Side-chain preferences of a minibinder designed against a Nostocales ferredoxin

The target was a ferredoxin from the Nostocales, a member of the iron-sulfur family of electron carriers. The site comprised a short helical stretch bearing an isoleucine, a tryptophan and two methionines, together with neighbouring loops that contain cysteines and lysines. Every structure and binding outcome described here was computed, and none was measured.

The target sequence was: MGNIKFVKENKEVIAADGANLRLKALENGIDIYKIWGKMMNCGGYGQCGTCIVEIVEGRENLSPPTEVENRLLKKKPANYRLACQTLVNGPVSVVTKP

The starting binder, of 81 residues, was: GKLSEEEKKRKMEAFWDYLRENRGEISEKKFERIFRDMVRFIAENAPEDFYYDFGDEEEFEERFRIYKRIVFRKFLERFLQ

Computed backbone of the complex, before any changes:
Amino acid sequence: MGNIKFVKENKEVIAADGANLRLKALENGIDIYKIWGKMMNCGGYGQCGTCIVEIVEGRENLSPPTEVENRLLKKKPANYRLACQTLVNGPVSVVTKP
Amino acid sequence: GKLSEEEKKRKMEAFWDYLRENRGEISEKKFERIFRDMVRFIAENAPEDFYYDFGDEEEFEERFRIYKRIVFRKFLERFLQ
Repeated sequence: MGNIKFVKENKEVIAADGANLRLKALENGIDIYKIWGKMMNCGGYGQCGTCIVEIVEGRENLSPPTEVENRLLKKKPANYRLACQTLVNGPVSVVTKP
Repeated sequence: GKLSEEEKKRKMEAFWDYLRENRGEISEKKFERIFRDMVRFIAENAPEDFYYDFGDEEEFEERFRIYKRIVFRKFLERFLQ
């Protein structure tokens, strides 16, 4: 059980271990998509690369990066994740739409 | 970006309004043409919204095929159900 802090939104939400970061964000009204990503996102299947977030604290509490993330985020900083591919297992602080 | 958030929102709304108003006359081929123009507009005027570089034509066409499928399904779900 851990808190997800959405830094820009100044919101904290509680997540059971294994919670999907994209789903938790959406369930709590957190806007993770830029305007065009709202049109083009794949629904969380990892095909489009539009659900990018930056992890500023608690990376050790997240599931490891997936092969999809390694491919789609290869040109991005190492602390960037795809929210749809990220499971939360403890406290984490997240920046949306980095 | 070259466009304000309000300008981006208006462009997206105009795209969906056009699709809604013409929904009975938009074939998949016509949808692809309209949508390709929208994706090109985004790439030229709000590149930060893609998060990565469409460096070569092959990669662009692969991504475009995915985006077209996603957005065409959303069009069908919103306006033809």

In the starting model, the four binder helices gathered around target Ile35, Trp36, Met39 and Met40, while binder Tyr51 reached target Lys34, Ile52 and Lys76. Each round applied mutations to the best design so far, termed the incumbent.

Round 1 put asparagine in place of Ser27 and arginine in place of Leu76, and versus the starting design the variant was predicted to bind far better. Neither position, in a loop and in helix 4 respectively, held a steady target contact before or after. Elsewhere, binder Glu62 gained a salt bridge to target Arg71, binder Ile66 settled against target Cys48, and binder Phe35 left target Met40. The contacts did not readily explain so large a gain. Both mutations were carried forward.

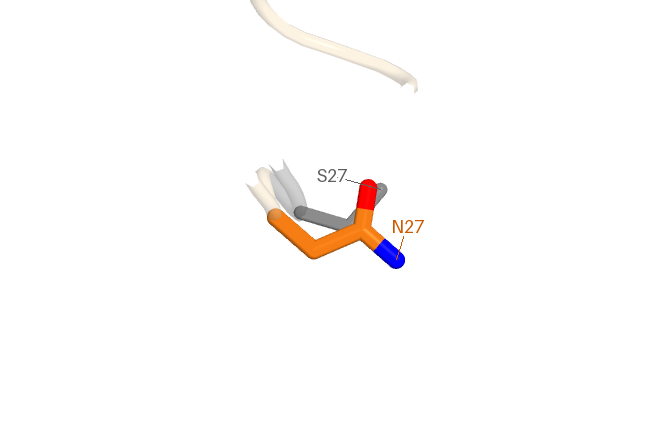
Asparagine (orange) in place of Ser27 (gray), with the old binder laid onto the new pose and no target residue (blue in other close-ups) near enough to draw. Throughout, dashed lines are the polar contacts of just the one model drawn; a bond that most other predictions lack is treated as absent in the text.

In round 2, calculations indicated that tyrosine in place of Asp53, with aspartate in place of Glu59, strongly favored complex formation. In helix 3, Asp53 had touched only target Met40. The tyrosine lay against target Lys34, Trp36, Gly37, Met40 and Thr50 and hydrogen-bonded to the Lys34 backbone. In helix 4, the shorter Asp59 stayed against target Lys75 and added a salt bridge to it, although the bridge to target Arg71 disappeared. An aromatic ring plausibly suited the largely nonpolar patch better than a carboxylate, but the two contributions were not separated. This variant became the incumbent.

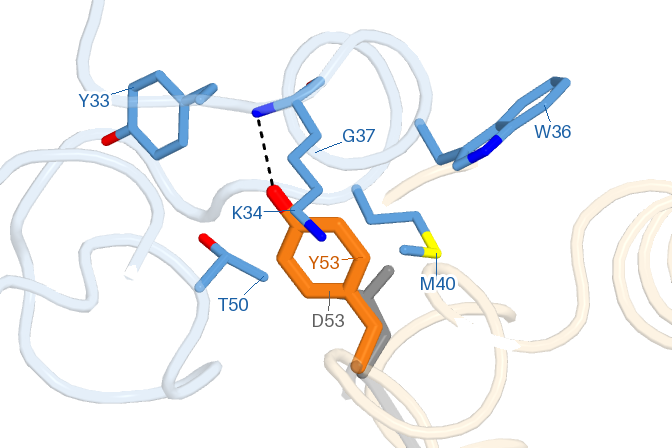
Tyrosine in place of Asp53, with target Tyr33, Lys34, Trp36, Gly37, Met40 and Thr50.

Round 3 introduced threonine in place of Tyr52 and glutamine in place of Phe54; the binder was now expected to bind much less readily. Tyr52 had rested on target Lys34, Ile52, Lys97 and Pro98, with a backbone hydrogen bond to target Lys76, and Phe54 had covered target Met40. Neither polar replacement kept a lasting contact, and binder Tyr53, between them, lost target Lys34 and Trp36. The three rings of helix 3 may therefore have supported one another. The incumbent was retained.

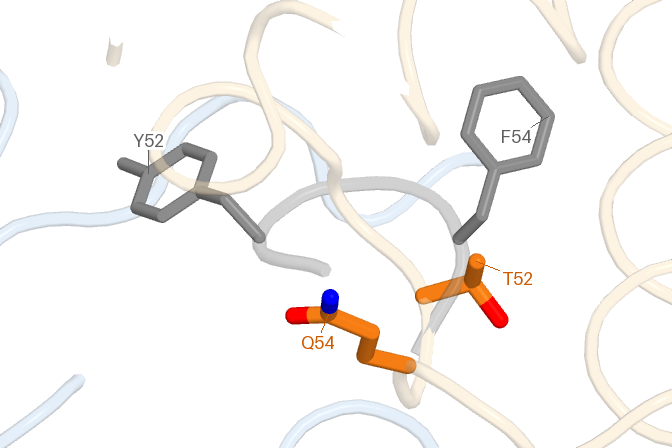
Threonine in place of Tyr52 and glutamine in place of Phe54, with the old binder laid onto the new pose and no target residue near enough to draw.

The round 4 variant, with phenylalanine in place of both Tyr52 and Tyr67, looked in the predictions like a worse binder than the incumbent. Phe52 kept the tyrosine's contacts except target Lys97, while Phe67, in helix 4, still met target Met40, Cys48 and Thr50. Since only hydroxyl groups were removed, at least one probably mattered, although the contacts gave little indication why.

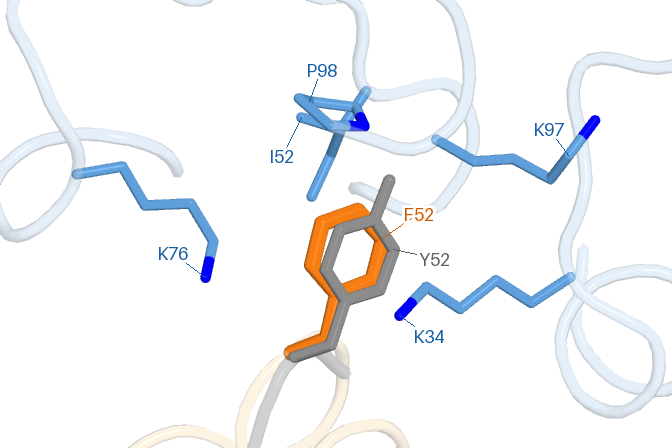
Phenylalanine in place of Tyr52, with target Lys34, Ile52, Lys76, Lys97 and Pro98.

Round 5 modelled phenylalanine in place of Met12 and tyrosine in place of Phe35, which together appeared to impair binding. In helix 1, Met12 had spanned target Ile35, Trp36 and Met39, and the rigid ring exchanged Trp36 for target Lys38. In helix 2, Phe35 had leaned on target Met39, whereas the tyrosine only grazed that residue and target Met40. Either loss of nonpolar packing could have been responsible.

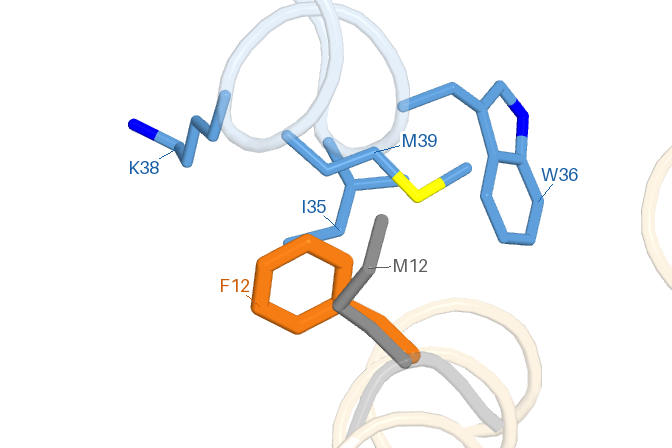
Phenylalanine in place of Met12, with target Ile35, Trp36, Lys38 and Met39.

Versus the incumbent, the round 6 design, with phenylalanine in place of Met12 and asparagine in place of Ile70, was predicted to bind about equally well. This time Phe12 added target Lys38 without giving up Trp36. In helix 4, Asn70 preserved the contacts with target Met40 and Cys42, reached target Asn41 and hydrogen-bonded to the Met40 backbone. However, binder Phe35 lost target Met39, and binder Tyr53 lost target Trp36. Gains and losses may have cancelled, and neither mutation was kept.

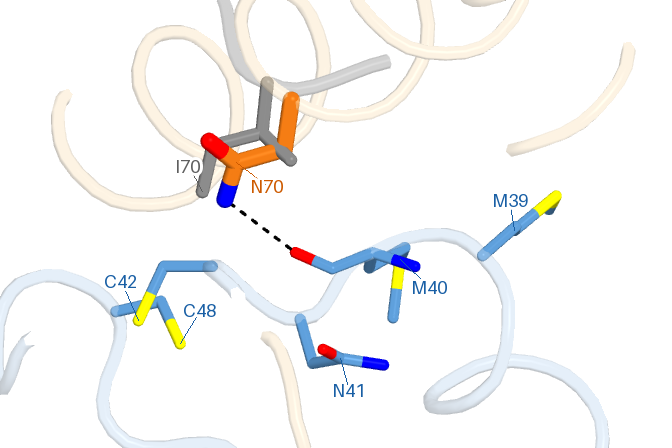
Asparagine in place of Ile70, with target Met39, Met40, Asn41, Cys42 and Cys48.

In round 7, calculations indicated that threonine in place of Val71, with valine in place of Lys74, strongly disfavored complex formation. Binder Lys74, in helix 4, had hydrogen-bonded to the backbone of target Lys38, Met39 and Asn41, and valine made no steady contact. A long side chain ending in an amine is well suited to the carbonyls exposed at the end of a helix. Thr71 bonded to the target Met39 backbone but surrendered the packing of Val71 against both target methionines, which may have added to the cost.

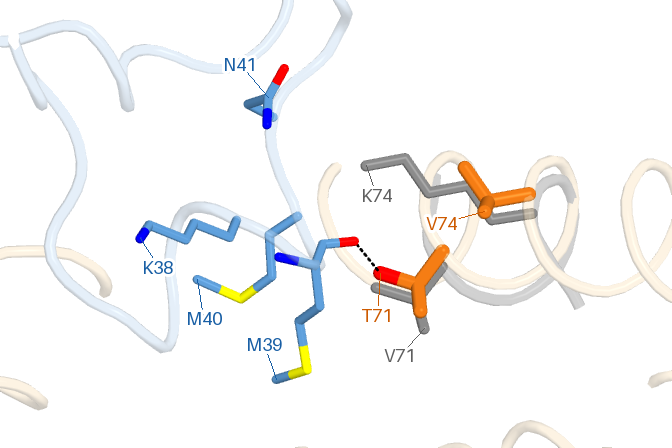
Threonine in place of Val71 and valine in place of Lys74, with target Lys38, Met39, Met40 and Asn41.

Round 8 introduced leucine in place of Met38 and glutamate in place of Tyr51; the binder was expected to bind much as before. In helix 2, the leucine kept target Met39 but lost target Trp36. In helix 3, Tyr51 by now only brushed target Lys76, as did the glutamate, so there was probably little to lose there. The incumbent stood.

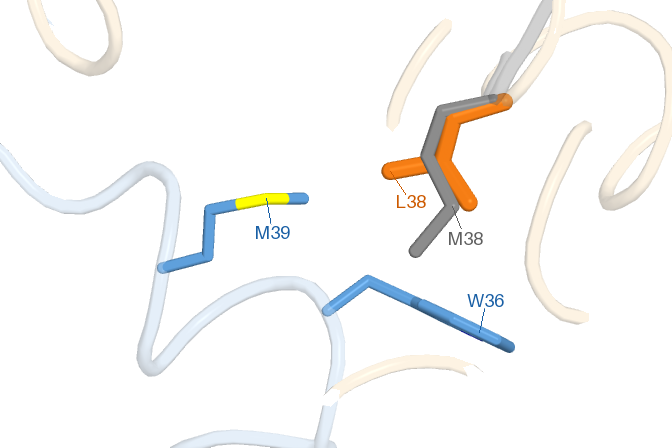
Leucine in place of Met38, with target Trp36 and Met39.

The round 9 variant, with tryptophan in place of Tyr52 and glutamate in place of Lys74, looked like a far worse binder in the calculations. The larger ring reached target Tyr80 but lost target Lys97 and the backbone bond to target Lys76. Glutamate, whose carboxylate cannot donate hydrogen bonds to carbonyls, replaced none of the lysine's contacts. The salt bridge from binder Asp49 to target Lys34 also broke.

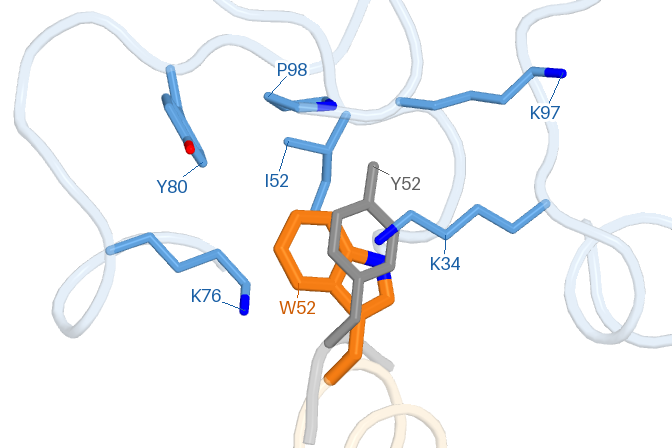
Tryptophan in place of Tyr52, with target Lys34, Ile52, Lys76, Tyr80, Lys97 and Pro98.

Round 10 modelled methionine in place of Phe35 and valine in place of Tyr67, and the pair appeared to impair binding severely. Met35 did not maintain the ring's contact with target Met39. Val67 kept target Met40 but no longer reached Cys48 or Thr50. Nearby, binder Ile66 left target Cys48, and binder Ile70 and Val71 left target Met40, suggesting that this part of helix 4 had loosened.

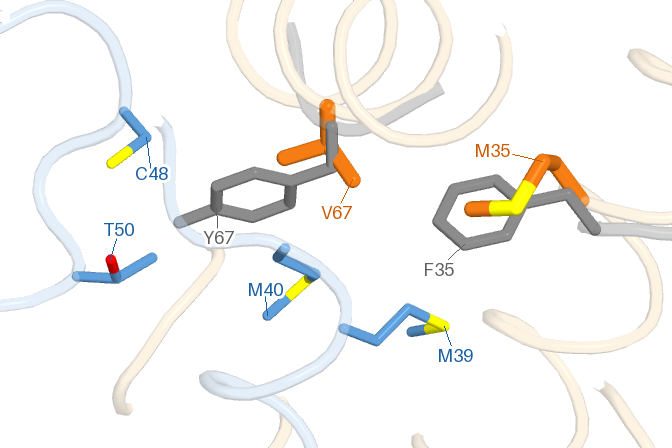
Valine in place of Tyr67 and methionine in place of Phe35, with target Met39, Met40, Cys48 and Thr50.

Round 11 put phenylalanine in place of Ile42 and tryptophan in place of Tyr52, and against the incumbent this design was predicted to bind far worse. Phe42, in helix 2, met target Trp36 as the isoleucine had. Trp52 again reached target Tyr80 and this time kept the backbone bond, but lost target Lys34 and Lys97. Binder Phe35 and Met38 both came away from target Met39, so the extra bulk may have disturbed the fit.

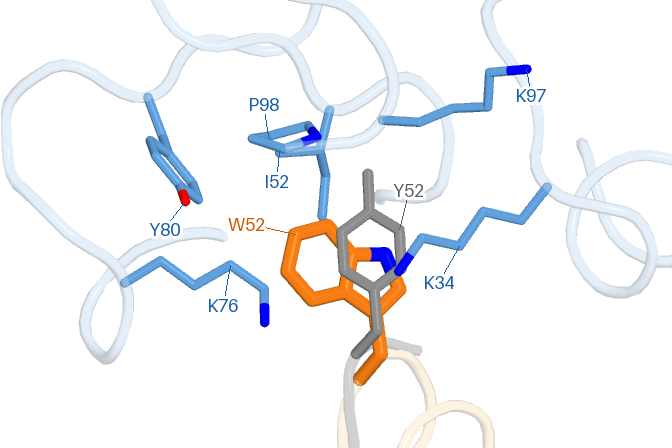
Tryptophan in place of Tyr52, shown among target Lys34, Ile52, Lys76, Tyr80, Lys97 and Pro98.

In round 12, calculations indicated that methionine in place of Lys8, with arginine in place of Tyr52, strongly disfavored complex formation. Met8, in helix 1, preserved the contacts with target Ile35 and Trp36. Arg52 kept most of the tyrosine's partners, trading packing against target Pro98 for a bond to its backbone, but binder Tyr53 lost its hold on target Lys34. A positive charge was plausibly unwelcome among the target's lysines.

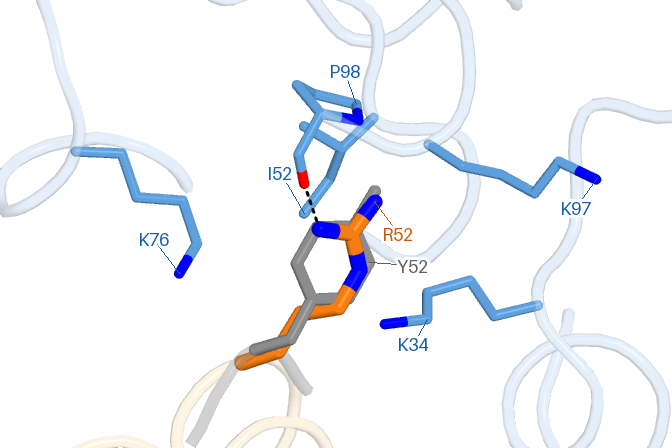
Arginine in place of Tyr52, with target Lys34, Ile52, Lys76, Lys97 and Pro98.

Round 13 introduced histidine in place of Tyr67 and alanine in place of Val71; the binder was now expected to bind less readily. The smaller ring retained target Met40 and Cys48 but not Thr50. Where valine had met both target methionines, alanine only skimmed Met39, and binder Lys74 lost its bonds to the backbone of target Lys38 and Met39. The smaller side chains probably left this region underfilled.

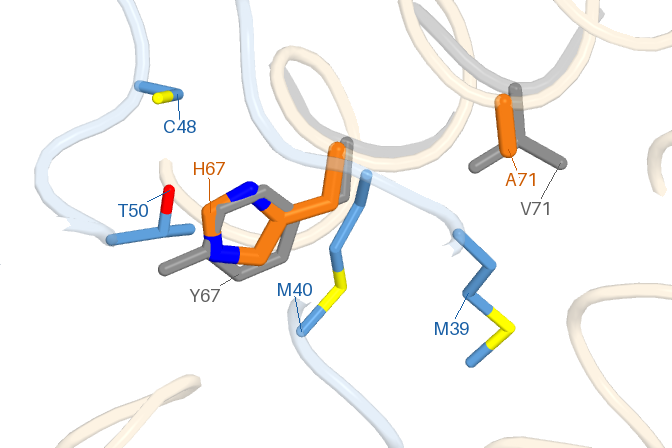
Histidine in place of Tyr67 and alanine in place of Val71, with target Met39, Met40, Cys48 and Thr50.

The round 14 variant, with phenylalanine in place of Ile66 and isoleucine in place of Tyr67, looked in the predictions like a far worse binder than the incumbent. Phe66 kept target Cys48 and added target Gln47, but Ile67, like valine earlier, reached only target Met40. Binder Asp49 and Tyr53 also lost their polar links to target Lys34. A branched aliphatic side chain seemed a poor substitute for the ring at position 67, although it was never tested alone.

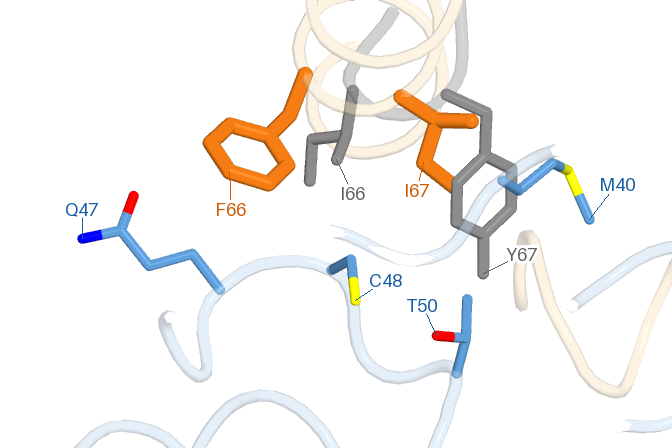
Isoleucine in place of Tyr67 and phenylalanine in place of Ile66, with target Met40, Gln47, Cys48 and Thr50.

Round 15 modelled tryptophan in place of Ile42 and serine in place of Lys74, which appeared to impair binding. Trp42 added target Ile35 to the existing contact with Trp36, while binder Asp49 lost its hydrogen bond to that target tryptophan. Serine made none of the lysine's bonds to the target backbone, presumably because it was too short.

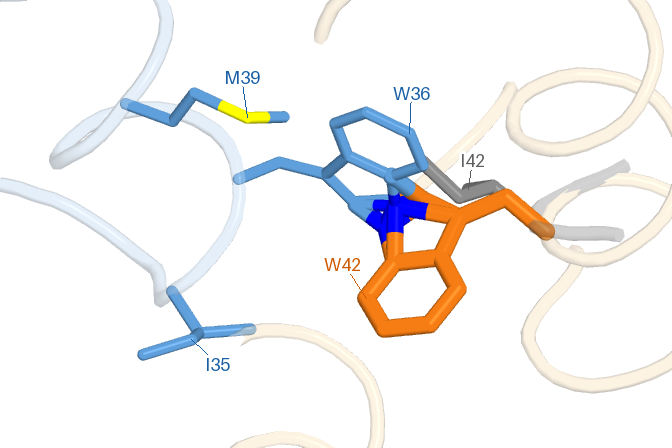
Tryptophan in place of Ile42, with target Ile35, Trp36 and Met39.

Versus the incumbent, the round 16 design, with isoleucine in place of Lys8 and leucine in place of Phe15, was predicted to bind far worse. In helix 1, Ile8 kept target Trp36 but lost Ile35, and Leu15 still touched target Met39. Elsewhere, binder Phe35 lost target Met39, binder Ile70 lost target Met40, and binder Asp49 lost its hydrogen bond to target Trp36. Shorter side chains may have unsettled the surrounding packing, though the contacts only partly explained the size of the decline.

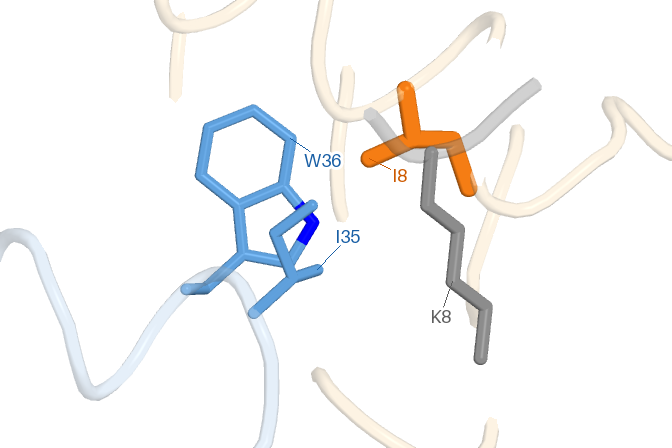
Isoleucine in place of Lys8, with target Ile35 and Trp36.

The best design overall was that of round 2, which carried Asn27, Tyr53, Asp59 and Arg76. It was predicted to bind far better than the starting design, and its interface was modelled with confidence.

Its sequence was: GKLSEEEKKRKMEAFWDYLRENRGEINEKKFERIFRDMVRFIAENAPEDFYYYFGDEEDFEERFRIYKRIVFRKFRERFLQ

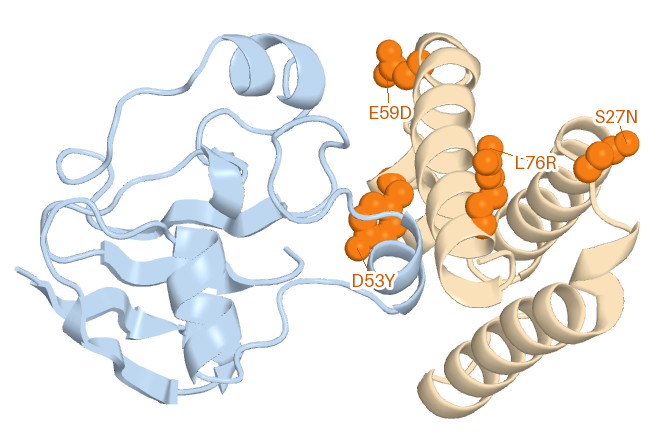
The whole final complex, with the target pale blue, the binder pale orange and the side chains that differ from the start as orange spheres.

Taken together, the predictions favored a binder that surrounded target Trp36, Met39 and Met40 with nonpolar side chains, among them Met12, Phe15, Phe35, Ile42, Phe54 and Val71. They favored tyrosines at binder positions 52, 53 and 67, each spanning several target residues, and a lysine at 74 to bond with the target backbone. At the rim, binder Asp49 paired with target Lys34, and binder Asp56, Glu58 and Asp59 with target Lys75. Binder Asn27 and Arg76 were favored as a pair, despite having no steady contact.

Because mutations always came in pairs, the preference at any single position remained an inference. Within their pairs, binder Phe12 with Asn70 and Leu38 with Glu51 were tolerated. The predictions disfavored every design that replaced Tyr52, whether with a smaller, larger or charged residue, and every design that reduced Tyr67, made Val71 smaller or polar, removed Lys8 or Lys74, replaced Phe35, or put a bulky ring at position 42.